The target was a UspA domain-containing protein from Kickxellaceae.

Target sequence: MNIADANRPYTIVVRIDDSREGYAAAEYACSLCLKLKVKYRLIFLYVVALYKRSNLNLINRQTEQLNAEIRENAEDSMMKCKQFLSRFESLLSFEWISIKDEGNVGPIAAKFIKKELQTVVDLVVVGRSADTALKTIVGGHVSDYFMKTLEVPLMVVKDEFDVSDDE

Starting minibinder: GEEEEERIFQQVAILFNMPLPTEEEAVRVLRAFFGTLDDDGPVEALAEELRDGDYPPVLARVAQRLYEERRGR

Predicted starting complex, target first:
């Protein structure tokens, strides 16, 4: 960070979800902020990715039914995320932002960071699973999308659990 | 039946929202969906939506292929 920018807070956006790697990213970001010697702004971003409506209307009832389930599951997941974060509330200040949009998490988050947050973001933090998460993340990782599309420095926090301390 | 069509329509909604669907998945779901449609108009309109919208390219490619198969038999 150059000295000319010292007056504005160092702004960190963490993409969080209810996953091991999402919580690892959140914990790492909190730990980093506790070590910072400058003013910071820590934002946790939760994305509710809804199914897109078709122009044909033939499947829109099914799309709405799926989206109702997504919204309900997202409420439960957000509650768990906020519960996880509550242990840091006495240690540091942070903001929570949740957004809902049609599409996939990566594009939705990237669009928000680039165009809708309306602040300079200095660092984006995102988790990445090292194992069978590819099975549950059909089509790839949000971290890969961010690496290809964001111009903001990116920190990828890996969920590396093939390695044990008791080796 | 009507329950089967609802399942197919749900599968289409899911397919349209997969970030990286495989060609096999796209063929299976879109073939079943096109089989529920009596007219070519909705098939052509769907192929156009998949081509023009923000969807994985494999969906447009498969939809166009199946549309041409349907018309050209």
């Amino acid at each position: 960070m150059n000295i000319a920018d010292a007056n504005r807070p160092y702004t960190i956006v963490v993409r969080i979800d209810d996953s091991r790697e999402g919580y690892a990213a959140a914990e790492y970001a909190c730990s980093l902020c506790l070590k910072l010697k400058v003013k910071y702004r820590l934002i946790f971003l939760y994305v509710v990715a809804l199914y897109k409506r078709s122009n044909l209307n033939l499947i829109n009832r099914q799309t709405e039914q799926l989206n109702a389930e997504i919204r309900e599951n997202a409420e439960d997941s957000m509650m768990k995320c906020k519960q996880f974060l509550s242990r840091f509330e006495s240690l540091l200040s942070f903001e929570w932002i949740s957004i809902k949009d049609e599409g996939n998490v990566g594009p939705i988050a990237a669009k928000f960071i680039k165009k809708e947050l309306q602040t300079v973001v200095d660092l984006v933090v995102v988790g990445r699973s090292a194992d069978t998460a590819l099975k549950t993340i059909v089509g790839g990782h949000v971290s890969d999308y961010f690496m290809k599309t964001l111009e903001v420095p990116l920190m990828v926090v890996k969920d590396e659990f093939d390695v044990s301390d008791d080796e | 039946g009507e329950e089967e069509e609802e399942r197919i329509f749900q599968q289409v909604a899911i397919l349209f929202n997969m970030p990286l669907p495989t060609e096999e998945e796209a063929v299976r779901v879109l073939r079943a969906f096109f089989g529920t449609l009596d007219d070519d108009g909705p098939v052509e309109a769907l192929a156009e939506e998949l081509r023009d919208g923000d969807y994985p390219p494999v969906l447009a490619r498969v939809a166009q292929r199946l549309y041409e198969e349907r018309r050209g038999r």

Nothing here was measured: every structure and every effect on binding was a computed prediction.

The first mutant was F33R+A45S. In the binder's second helix, F33 rested against target I59, while A45, in the third, had no lasting contact. Introducing the pair sharply lowered predicted affinity, and no reliable binding arrangement emerged. A charge beside the greasy I59 may have been costly, though the swaps were not tested separately. The starting design remained the running best.

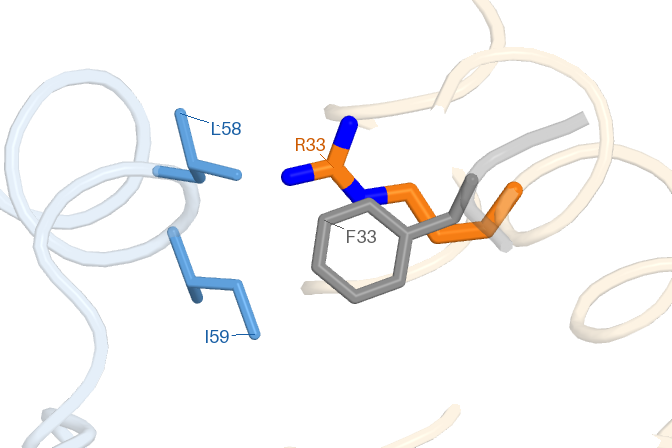
F33R beside target L58 and I59, with the old side chain gray, the new one orange and target residues blue. The close-ups each come from a single predicted structure, whose polar contacts are dashed; a bond that most other predictions lack is treated as absent in the text.

N17Q+E49L changed two hydrogen-bonding residues. Binder N17 lay against target Y51 and bonded to the backbone of K52, and binder E49 bonded to target S54 and the backbone of N55. Carrying both swaps, the binder was severely impaired in modelled binding and could not be placed with confidence. Glutamine may have been too long for the first bond, and leucine's side chain could not make the others.

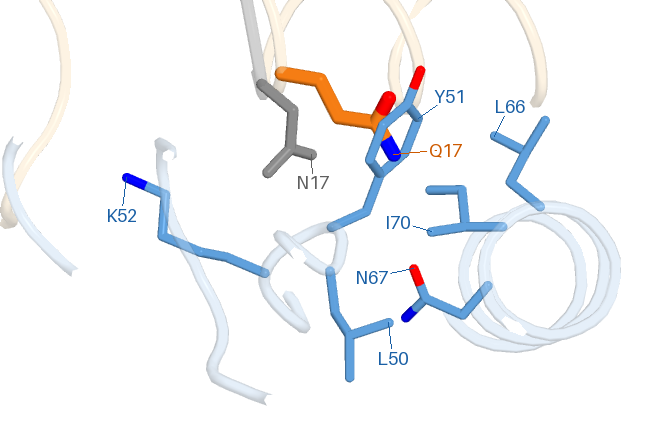
N17Q, laid onto the earlier pose, near target Y51, K52 and L66.

In A13Q+P19A, binder A13 had grazed target Y51, I59, T63 and L66, and the loop residue P19 had leaned on target N104 and G139. The complex was predicted to form far less readily. Its geometry was uncertain, but glutamine could have crowded a space suited to alanine, or losing proline could have loosened the loop.

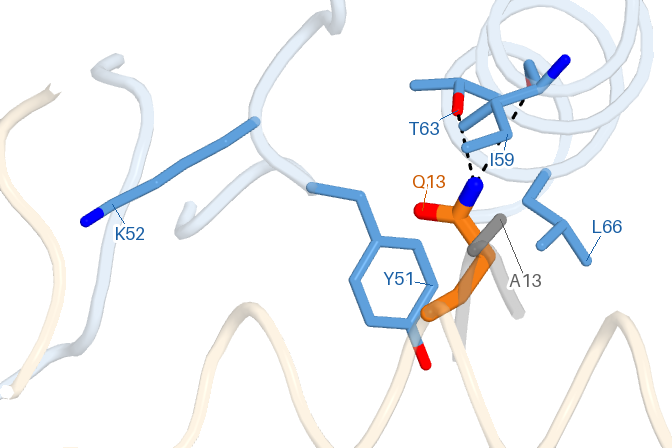
A13Q among target Y51, I59, T63 and L66.

V12Y replaced a first-helix valine that touched target I59. This binder was a weaker predicted hit than the running best, with no dependable placement. The ring was probably too bulky for the spot.

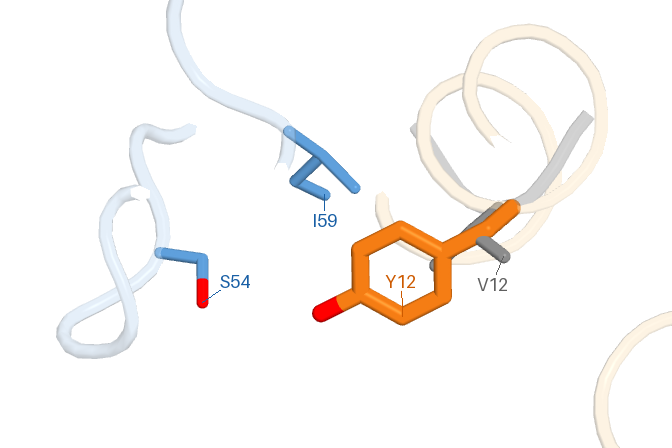
V12Y, laid onto the earlier pose, beside target S54 and I59.

F9Y+Y55D altered two binder aromatics, F9 against target Q62 and Y55 against target K52. The pair likely disfavored complex formation, and heavily. No clear complex emerged. Perhaps the added hydroxyl fitted poorly, or aspartate could not replace a ring lying along the lysine.

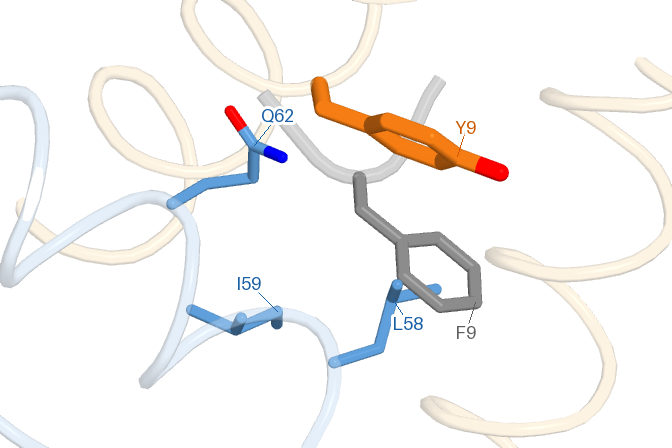
F9Y with target L58, I59 and Q62.

In L20D+P42L, binder L20 had sat on target G139, and P42, in the third helix, had brushed target L56. With both swaps, the modelled complex was about as tight as before. D20 kept no steady contact, while binder L42 and L46 both reached target L58. The gain may have offset the loss, and neither swap was kept.

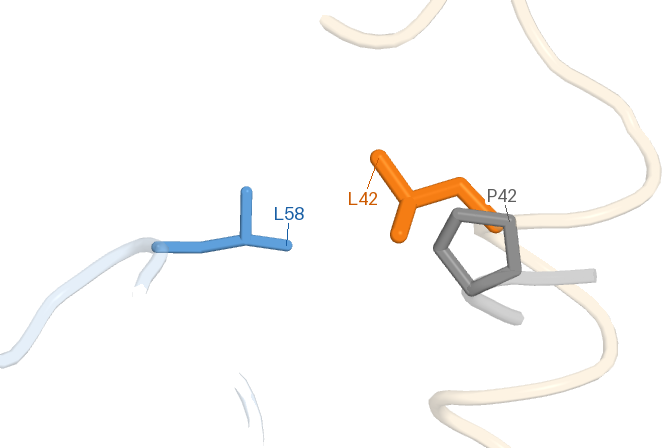
P42L beside target L58.

E6Y+F9L changed the first helix, where E6 formed a salt bridge with target R61 and F9 met target Q62. Introducing these swaps greatly lowered predicted affinity and left the binder's position unresolved. Losing the charge pair, the broad ring or both could have been responsible.

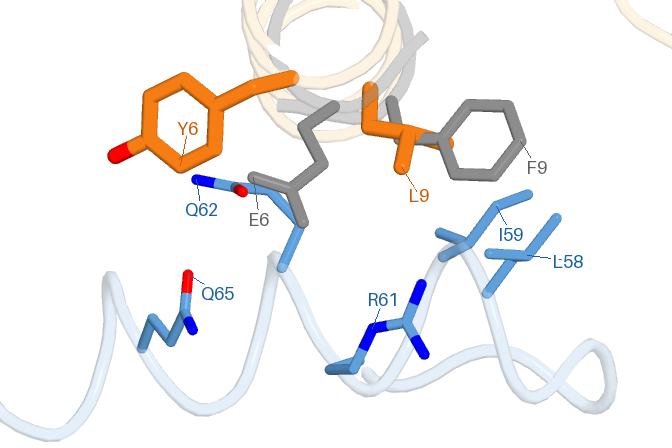
E6Y+F9L near target L58, R61 and Q62.

In F16L+L20E, binder F16 had pressed on target I59 from the first helix, and L20 on target G139 from the adjoining loop. Carrying the pair, the binder improved in predicted binding and became the running best. L16 still met I59, while E20 had no stable partner. Leucine may have fitted more comfortably, but the contacts did not explain the gain.

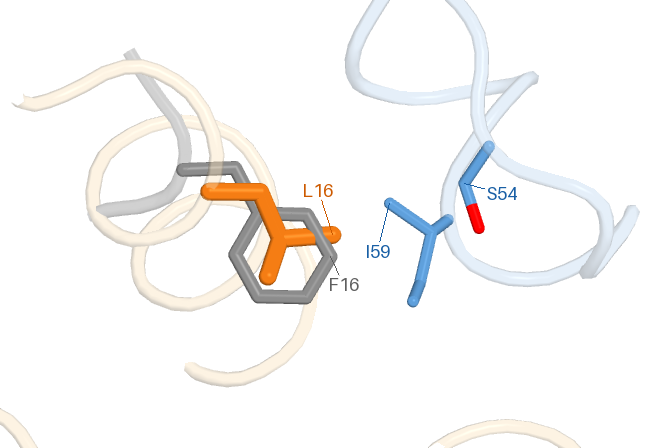
F16L next to target S54 and I59.

On that background, V12R+E49R replaced the valine touching target I59 and the glutamate bonded to target S54 and N55. The complex was expected to form much less readily, and no trustworthy arrangement appeared. A long, positive side chain plausibly suited neither the hydrophobic contact nor a site where glutamate had accepted hydrogen bonds.

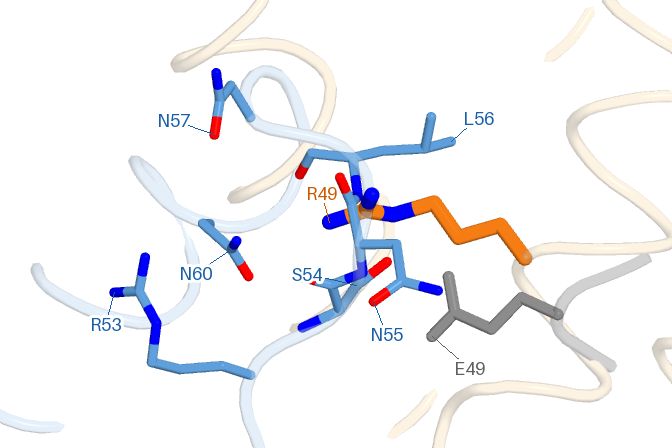
E49R, laid onto the earlier pose, near target R53, S54 and N55.

A13Y+E49S changed the alanine that skimmed target Y51, I59, T63 and L66, along with that same glutamate. The mutant was a far weaker predicted hit than the running best. Its contacts could not be assigned, but tyrosine may have been too large, and serine too short to reach the target loop.

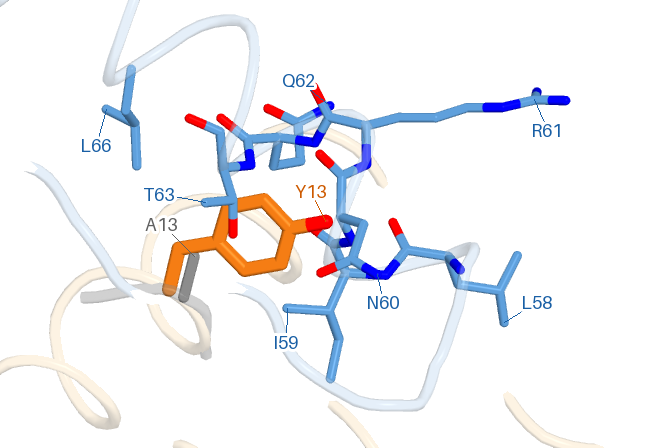
A13Y, laid onto the earlier pose, near target I59, T63 and L66.

P19L changed only the loop proline resting on target N104 and G139. It likely favored complex formation, and it joined F16L+L20E in the running best. L19 lay against target G139 and Y145, and its backbone hydrogen-bonded to that of V138. Its binder neighbors gained too: the N17 backbone bonded to target N104, M18 met target V138, and E20 formed a salt bridge with target K148. Unlike proline, leucine has a backbone NH and more freedom to turn, which probably let the loop settle against the target.

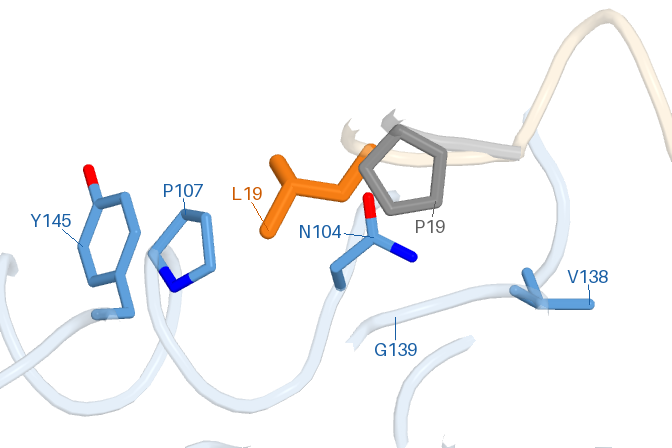
P19L with target N104, V138, G139 and Y145.

V12I+L46Y enlarged two hydrophobic binder residues, V12 on target I59 and the third helix's L46 on target L56. When they were introduced, the modelled complex was much weaker, with no well-defined geometry. One or both sites may have lacked room for the extra bulk.

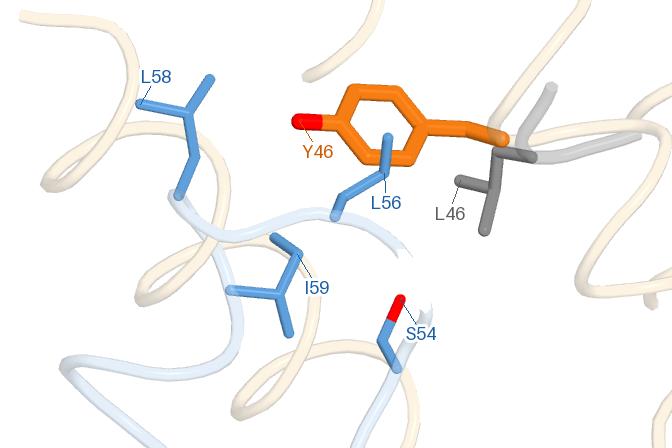
L46Y, laid onto the earlier pose, near target L56, L58 and I59.

M18E replaced the loop methionine lying across target I137 and V138. Introducing it lowered predicted affinity. E18 only grazed V138, and binder L19 lost its backbone bond to that residue. This nonpolar patch apparently needed a greasy partner to hold the loop close.

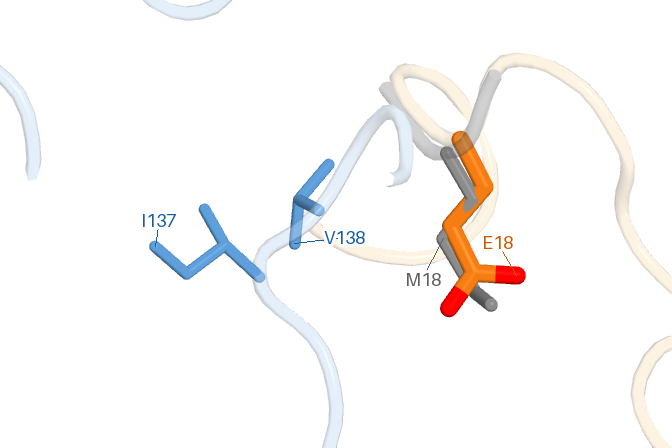
M18E beside target I137 and V138.

V12A+M18R changed that methionine again, together with the valine on target I59. Carrying both, the binder was badly impaired in computed binding. A12 scarcely reached I59, and R18 only skimmed target N104. Binder F33 lost a contact it had by then with target L56, although binder E6 gained a hydrogen bond to target Q62. Thinning two hydrophobic contacts probably outweighed that bond.

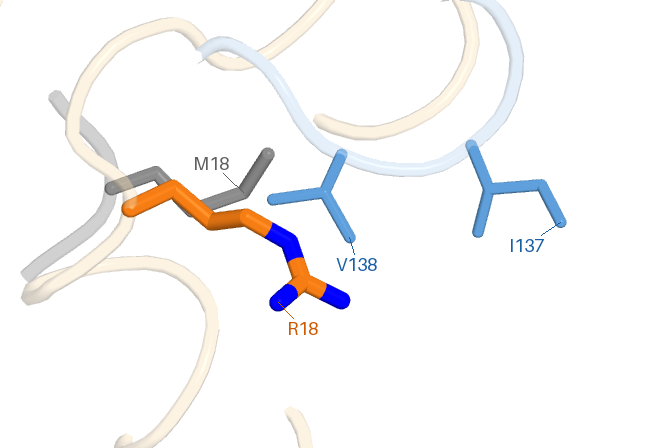
M18R beside target I137 and V138.

In L16N+F33Y, binder L16 had touched target I59, and F33 both L56 and I59. The complex was predicted to form about as readily, so the running best stood. N16 merely brushed target K52, while Y33 kept hold of I59. Binder L19 picked up target P107, and M18 let go of target I137. Retaining a ring on I59 may have made the polar residue at 16 tolerable.

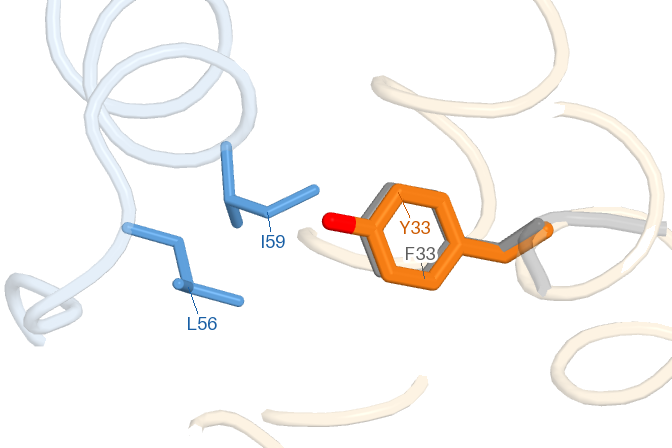
F33Y with target L56 and I59.

Q10R+L16M changed two first-helix residues, Q10 against target Q62 and L66, and L16 against target I59. When the pair was introduced, the predicted complex was tighter, and both swaps were kept. R10 preserved the glutamine's contacts and added a salt bridge to target E69, whereas M16 only lightly touched target S54 and I59. The new charge pair seemed the likelier cause, though neither swap was tried alone.

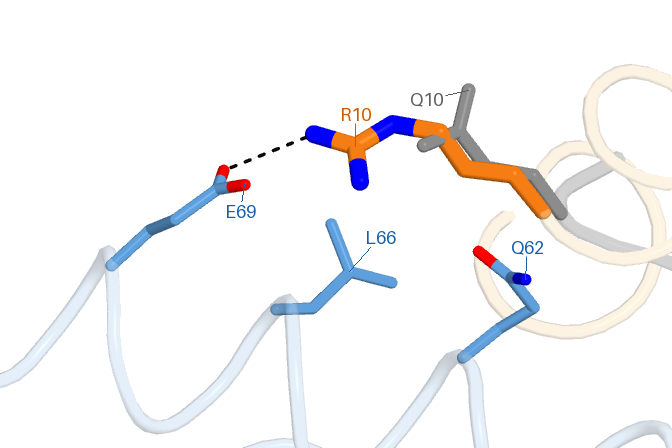
Q10R with target Q62, L66 and E69.

That mutant was the best overall. It carried Q10R+F16M+P19L+L20E relative to the start, with far better predicted binding and a confidently modelled interface.

Final sequence: GEEEEERIFRQVAILMNMLEPTEEEAVRVLRAFFGTLDDDGPVEALAEELRDGDYPPVLARVAQRLYEERRGR

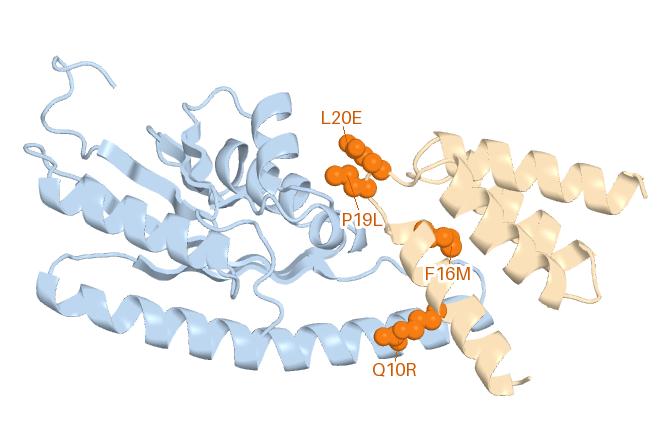
The whole final complex, with the target pale blue, the binder pale orange and the side chains that differ from the start as orange spheres.

Taken together, the predictions favored hydrophobic cover for target L56, L58 and I59, supplied by binder F9, V12, F33 and L46, with a small alanine at 13. Around that patch they favored well-placed polar groups: binder N17 and E49 bonding to the target loop from K52 to N55, R10 pairing with target E69, and E20 with target K148. In the binder loop they preferred a nonpolar methionine at 18 and leucine over proline at 19, with a backbone bond to target V138. Binder position 16 appeared comparatively forgiving.

The clearest things to avoid, each shown by a single swap, were a bulky ring at binder position 12 and a negative charge at 18. On the evidence of paired swaps only, the predictions also argued against enlarging 13 or 46, putting arginine at 18 or 33, and replacing F9, N17 or E49.